# Nanobody swaps against a Bacillota ABC transporter protein

The target was an ABC transporter family protein from Bacillota: MRLLETEKLTKTFGGLTAVSQVDMHVDSGEILGLIGPNGAGKTTFFNLISGLYQPTAGEIIFQNQRVHGFKGYQMAEAGIARTFQNIRLLSSLSVLENVLLGSYTRGKAGLWGAILKGKRVRDEEKRVRQESMEQLELVGLQDYAHQPAGVLSYGQQRKLEIARALAIYPALLLLDEPTAGMNAEEVEEIMSLVRYLKSHNKTIVLIEHNMHLVMNLCERLIVFDHGEKVASGSPQEIQTNPLVIEAYLGKEGDDE

The starting nanobody, numbered sequentially along its chain, was: QLQLQESGPGLVKPSETLSLTCTVSGGSVSSNSYLWSWIRQPPGKGLEWIGHILARMLTIYNPSLENRVTISVDTSKNQFSLKLSSVTAADTAVYYCARIRVDYVTGDTYDYRGQGTLVTVSS

Predicted starting complex, target first:
Amino acid sequence: MRLLETEKLTKTFGGLTAVSQVDMHVDSGEILGLIGPNGAGKTTFFNLISGLYQPTAGEIIFQNQRVHGFKGYQMAEAGIARTFQNIRLLSSLSVLENVLLGSYTRGKAGLWGAILKGKRVRDEEKRVRQESMEQLELVGLQDYAHQPAGVLSYGQQRKLEIARALAIYPALLLLDEPTAGMNAEEVEEIMSLVRYLKSHNKTIVLIEHNMHLVMNLCERLIVFDHGEKVASGSPQEIQTNPLVIEAYLGKEGDDE
Amino acid sequence: QLQLQESGPGLVKPSETLSLTCTVSGGSVSSNSYLWSWIRQPPGKGLEWIGHILARMLTIYNPSLENRVTISVDTSKNQFSLKLSSVTAADTAVYYCARIRVDYVTGDTYDYRGQGTLVTVSS
């Protein structure tokens, strides 16, 4: 069923239209790839559906609720979580503390803490710490839980970002180039994690530039070019679509 | 427009408790979107974070100070406070209150900081 839907979604910065009248949907339990040339509007689209940017026009419907106009914390409360292209961690805090921060943005832990006193507050804090440790185990970082996040390798910091995003038990997970800067072994680990999340009925949208990865991981693709959706379909349908081939013409380097 | 202002005594005797308050204008200390922080700069040294509080629910302290530090929130006055017990001359510093966005973390970067208040620990 439809988890997320956009209708004529538009974002303009002054005279520049970065996302232009985009109609799209995401079905529950799928892995959807968002692809296209650099500057095609993919990251702006992620910023719109995560609430970092507000739409200039159009609608965002999530779980049958209109959410266009929600700020980032409201999108997180509604069940949309994301990672960023650049690492966004508090390096001086522990690995576990970074995951805890993800949990407390949901408001429920805060609400109970504001209402409840004593034993119930300690029980809630204990539960949130246990849940955060489970997310670290999911991404394989449990042995680093009490170390500063800054001691992690780049690939490990990417996994920590995913664990932090998972801390709110999102219905929709947005991954912004999750394998960027990783070696081949680390790429495979992220791909295995994404397949694992899908097998547990998670819904995932990802931006990636590695077409081999996208073709092997994603069930459906949406192609952006110049702020517009120019194609949608299975990886096989997209491979042969003339509009997709045309959008990439001249965007790739020579003989690379 | 968000503003942060520190207040409290500028002179504290050794072994006593340093107590400071940060008054927040143009925002809410109850927001789950922000960490409210205390940081300090000893004379001739770099900035050292003391601790963070998220609303009234989660406190995170610098491990080097955690057995002496308490940070709390008073939502009725829109304030958050620092208590640092058993002070010595080493605790002399300019103390700042500050804010970090939780839903958009920028690597220990404070998006707002108060003007700072000098606290001297002296007999």

Every structure and binding outcome here was computed rather than measured.

## Round 1: R56K/I60E

Consider R56K/I60E, which made predicted binding far worse. In the binder's CDR2 loop, I60 had rested against target L93 and E97, while R56 only grazed target K117. The variant had no reliable pose. Putting a negative charge beside a leucine and another glutamate was a plausible cause, though neither swap was tested alone.

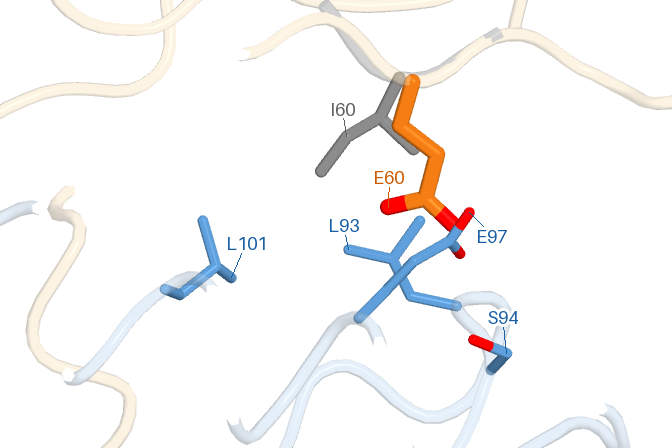
I60E overlaid on the earlier pose, with the old side chain gray, the new one orange, and target residues including L93 and E97 blue. Each close-up shows one of several predicted models, with close polar atoms joined by dashes; a bond that most other predictions lack is treated as absent in the text.

## Round 2: S33W/I60Y

The predicted change in binding for S33W/I60Y was a large decrease. Binder S33, in CDR1, had no steady contact, whereas I60 lay against target L93 and E97. With both enlarged, the nanobody could not be placed confidently. Either ring may have been too bulky for its position.

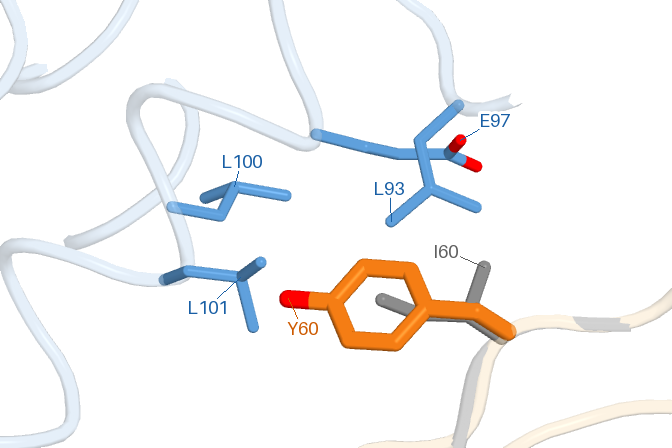
I60Y overlaid on the earlier pose, beside target L93, E97, L100 and L101.

## Round 3: M57Y

When M57Y was introduced, the modelled complex was about as tight as before. The CDR2 tyrosine kept methionine's contact with target Y104 and traded target A109 for G113 and V121. Elsewhere, binder D108 lost a hydrogen bond to target S92. There seemed to be room for a ring but no net benefit, so M57 stayed.

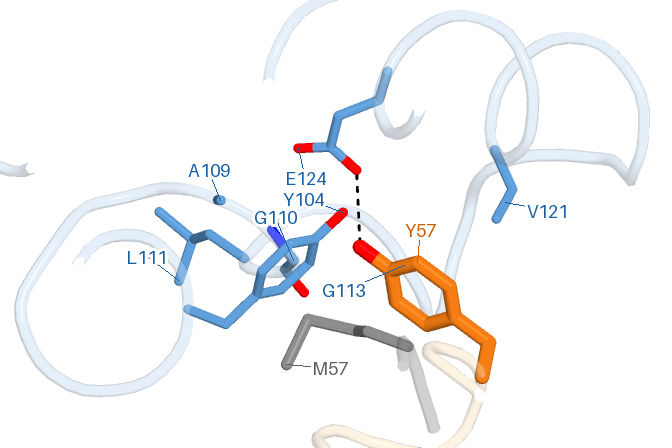
M57Y with target Y104, A109, G113 and V121.

## Round 4: D103R/D108Y

Grafting D103R/D108Y onto the working design greatly loosened its predicted grip. In the binder's CDR3, D103 had no consistent partner, but D108 touched target L90 and hydrogen-bonded to both the backbone and side chain of target S92. No dependable pose remained. Tyrosine probably could not reproduce those short polar links, although the charge reversal at 103 may also have mattered.

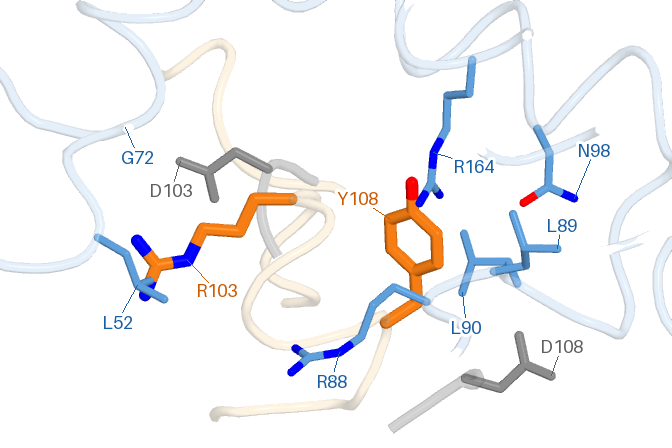
D103R/D108Y overlaid on the earlier pose, with target L52, R88, L90 and R164.

## Round 5: S33G

For S33G, the computed verdict was a large loss. Binder S33 had no steady hold on the target, yet the variant lacked a convincing pose, so the contacts did not explain the result. Glycine's flexibility may have unsettled CDR1.

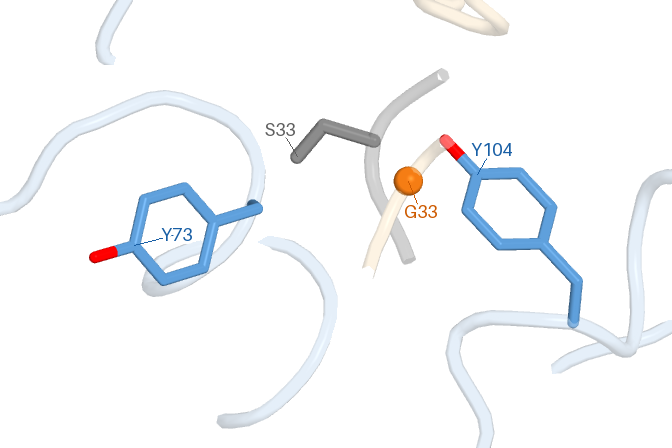
S33G with target Y73 and Y104.

## Round 6: T106R

Consider T106R, which improved predicted binding and entered the working design. This CDR3 residue only brushed target R88, both before and after, but the pose shifted. Binder N32 and R56 gained hydrogen bonds to the backbone of target Y104, and R56 also settled against that tyrosine as binder L54 and M57 left it. The benefit therefore seemed indirect.

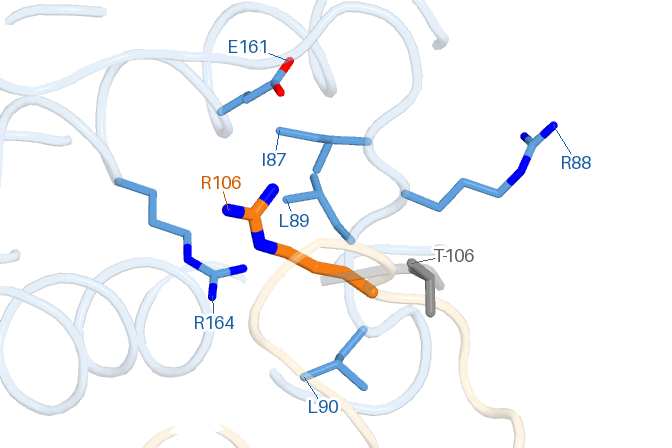
T106R with target R88, L90, E161 and R164.

## Round 7: R56K/R106K

For R56K/R106K, predicted binding showed a steep decrease. Binder R56 had been hydrogen-bonding to the backbone of target Y104 and G107 and lying against target Y104, G110 and L111. Binder R106 merely grazed target R88.

The lysines preserved both charges but gave no trustworthy pose. In this arrangement, R56 may have relied on arginine's broad, flat head, which can bridge several backbone oxygens. A contribution from position 106 could not be excluded.

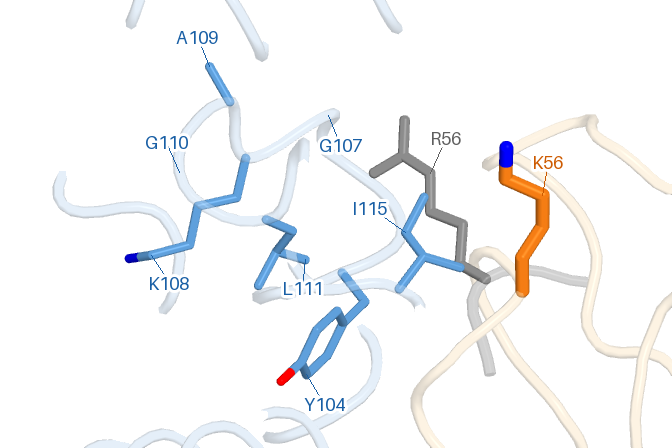
R56K with target Y104, G107, G110 and L111.

## Round 8: N32R/V105G

When N32R/V105G was introduced, the complex was predicted to be tighter, and both swaps were kept. In CDR1, N32 had hydrogen-bonded to the backbone of target Y104 and T105. The longer arginine reached the backbone of target Y104, G107 and A109 while leaning on T105. In CDR3, V105 had by now only skimmed target R88, whereas glycine made a backbone hydrogen bond to it, perhaps because losing the side chain allowed a closer approach.

Binder L35 and L54 regained contact with target L101 and Y104, respectively. Binder R56 left target Y104 and G107 for A114. With so much moving together, neither swap could take sole credit.

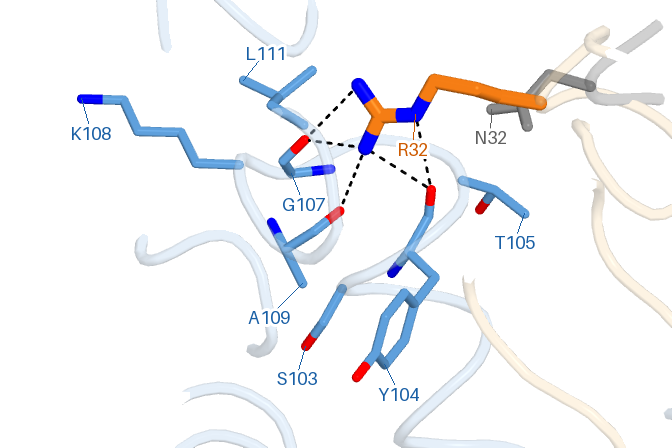
N32R with target Y104, T105, G107 and A109.

## Round 9: R32W/G105E

Adding R32W/G105E to the working design sharply weakened its modelled grip. Binder R32 had bonded to three target backbone positions, and G105 to target R88, but the variant found no clear placement. Tryptophan lacks arginine's array of hydrogen-bond donors, and glutamate may have crowded the approach to R88 despite its complementary charge. Either could have accounted for the loss.

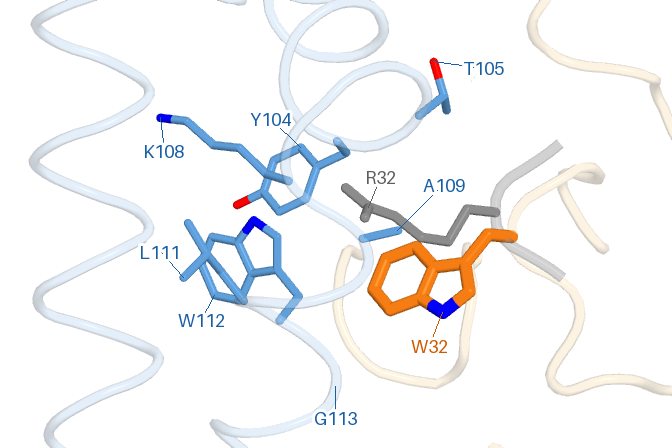
R32W with target Y104, T105, A109 and L111.

## Round 10: Y104E/R106A

The verdict on Y104E/R106A was roughly neutral for predicted binding, so the working design stood. The binder's own Y104, in CDR3, had nestled against target L52, R82, F84 and R106. Glutamate kept the L52 contact and a backbone hydrogen bond to target R88, and it formed a salt bridge with target R106 as binder D103 lost its own.

Binder A106 only brushed target R88 and L90. The contact changes may have balanced out, and the binder's arginine at 106 appeared dispensable here.

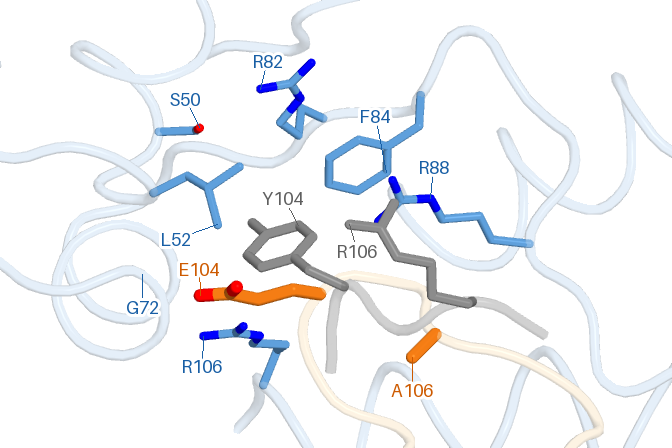
Y104E/R106A with target L52, R82, F84, R88 and R106.

## Round 11: D108M

Consider D108M, which on its own made predicted binding far worse. Binder D108 had been sitting against target L90 and S91, hydrogen-bonding to the latter's backbone and side chain. With methionine, no reliable pose emerged. This isolated swap suggested that the site favored a compact hydrogen-bond acceptor over a longer, greasy side chain.

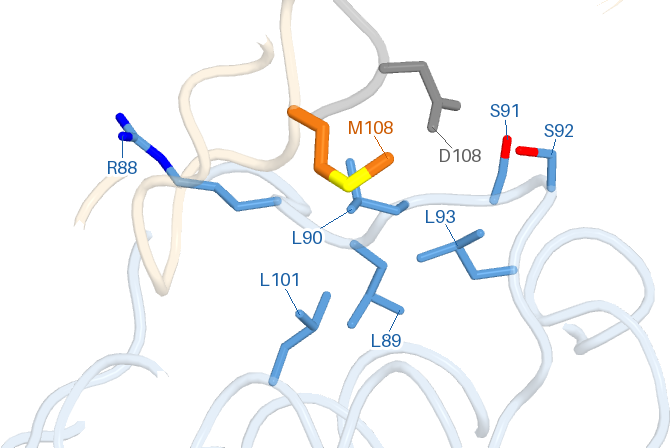
D108M overlaid on the earlier pose, beside target L90, S91 and S92.

## Round 12: R56Y/Y104D

The computed change in binding for R56Y/Y104D was essentially none, and neither swap was kept. Binder R56 had touched target A114 and bonded to its backbone, while tyrosine simply lay against target G113 and A114. At binder position 104, aspartate gave up the ring's contacts and the backbone bond to target R88, which it scarcely reached. Binder D108 gained hydrogen bonds to target S92, possibly compensating.

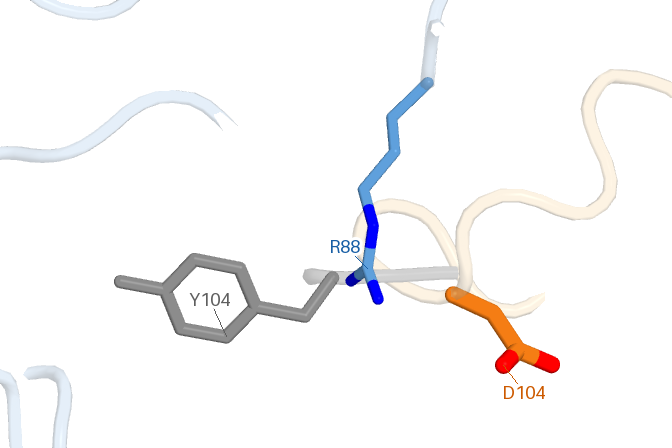
Y104D beside target R88, with the old binder overlaid on the new pose.

## Round 13: R56F

When R56F was introduced, the predicted complex was no tighter or weaker to speak of, so R56 stayed. Phenylalanine rested on target G113 and A114 without arginine's hydrogen bond to the A114 backbone. Position 56 seemed permissive at this stage, perhaps because binder R32 now held the backbone around target Y104.

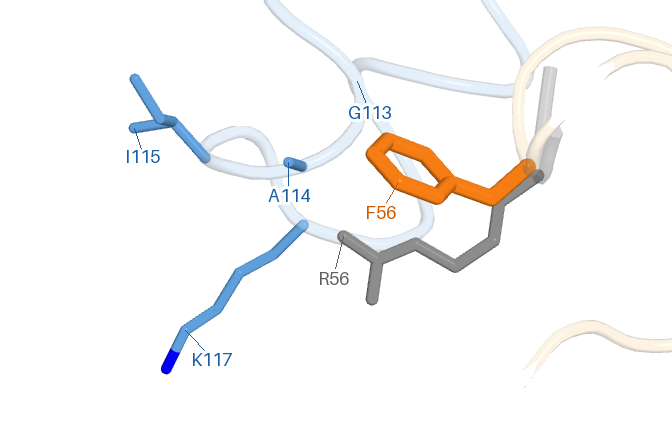
R56F with target G113, A114, I115 and K117.

## Round 14: Y104I/D108L

Grafting Y104I/D108L onto the working design loosened its expected grip drastically. Binder Y104 had contacted the patch around target F84, and D108 had bonded to target S91, but the variant could not be positioned with confidence. Leucine at 108 was the likelier culprit: methionine there had failed alone, while other variants had tolerated replacing binder Y104.

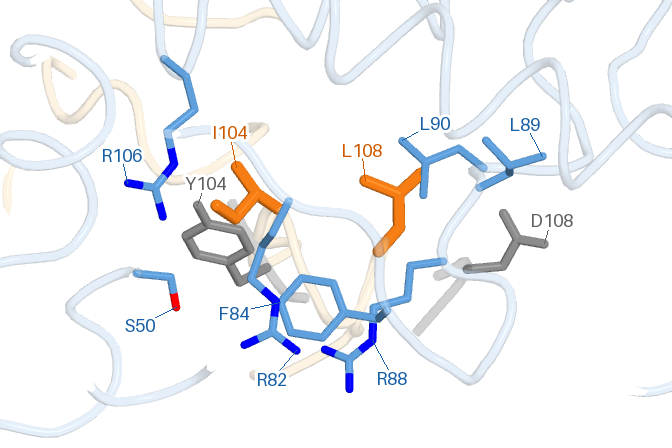
Y104I/D108L overlaid on the earlier pose, with target R82, F84, R88 and L90.

## Round 15: R56D/R106T

For R56D/R106T, the verdict was a predicted gain in binding, and both swaps were carried forward. Binder D56 gave up arginine's hold on target A114 and found no steady partner. Position 106, restored to its starting threonine, still only grazed target R88.

The contacts did not explain the gain. One possibility is that a less positive binder better suited a surface bearing target R88, R106 and K117.

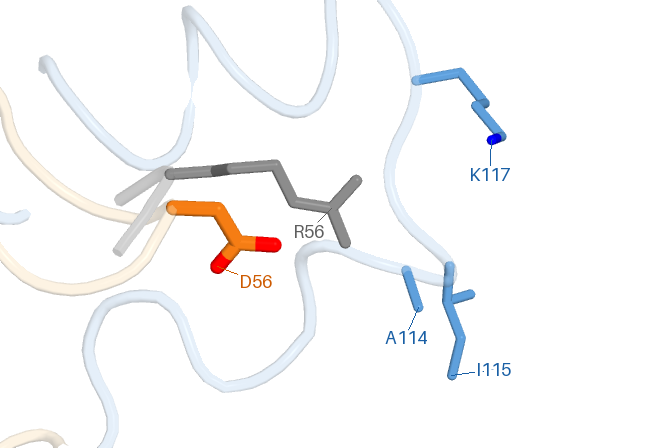
R56D with target A114, I115 and K117.

## The final design

The best design overall came from round 15: QLQLQESGPGLVKPSETLSLTCTVSGGSVSSRSYLWSWIRQPPGKGLEWIGHILADMLTIYNPSLENRVTISVDTSKNQFSLKLSSVTAADTAVYYCARIRVDYGTGDTYDYRGQGTLVTVSS

It differed from the start by N32R/R56D/V105G, with far better predicted binding and a confidently modelled interface.

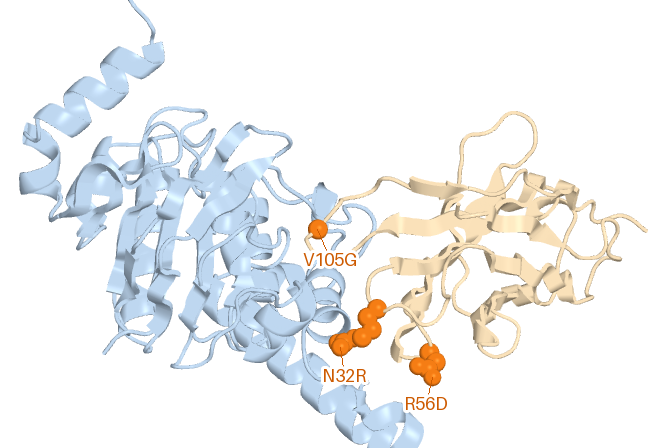
The whole final complex, with the target pale blue, the binder pale orange, and the side chains that differ from the start as orange spheres.

## What this target wants from a binder

The predictions favored well-placed hydrogen bonds around a largely hydrophobic patch. The clearest case was aspartate at binder position 108, facing target S91 and S92. Arginine at 32 reached the backbone of target Y104 and G107, and glycine at 105 offered its own backbone to target R88, though those two were only tested together.

The packing came from binder L35 on target L101, binder W49 and I60 around target L93, and binder L54, M57 and L58 around target Y104. Binder I100 and V102 met target L90 and T105, respectively. Of these positions, only 57 and 60 were varied: 57 accepted tyrosine, while both variants that replaced I60 fared badly.

Binder positions 56, 104 and 106 looked more forgiving once R32 and G105 were present, with D56 and T106 the preferred pairing. The predictions argued against hydrophobic or aromatic residues at 108 and against glycine at 33. With less certainty, since the swaps came in pairs, they also disfavored tryptophan at 32 or 33, glutamate or tyrosine at 60, glutamate at 105, and lysine in place of an arginine that bridges the target's backbone.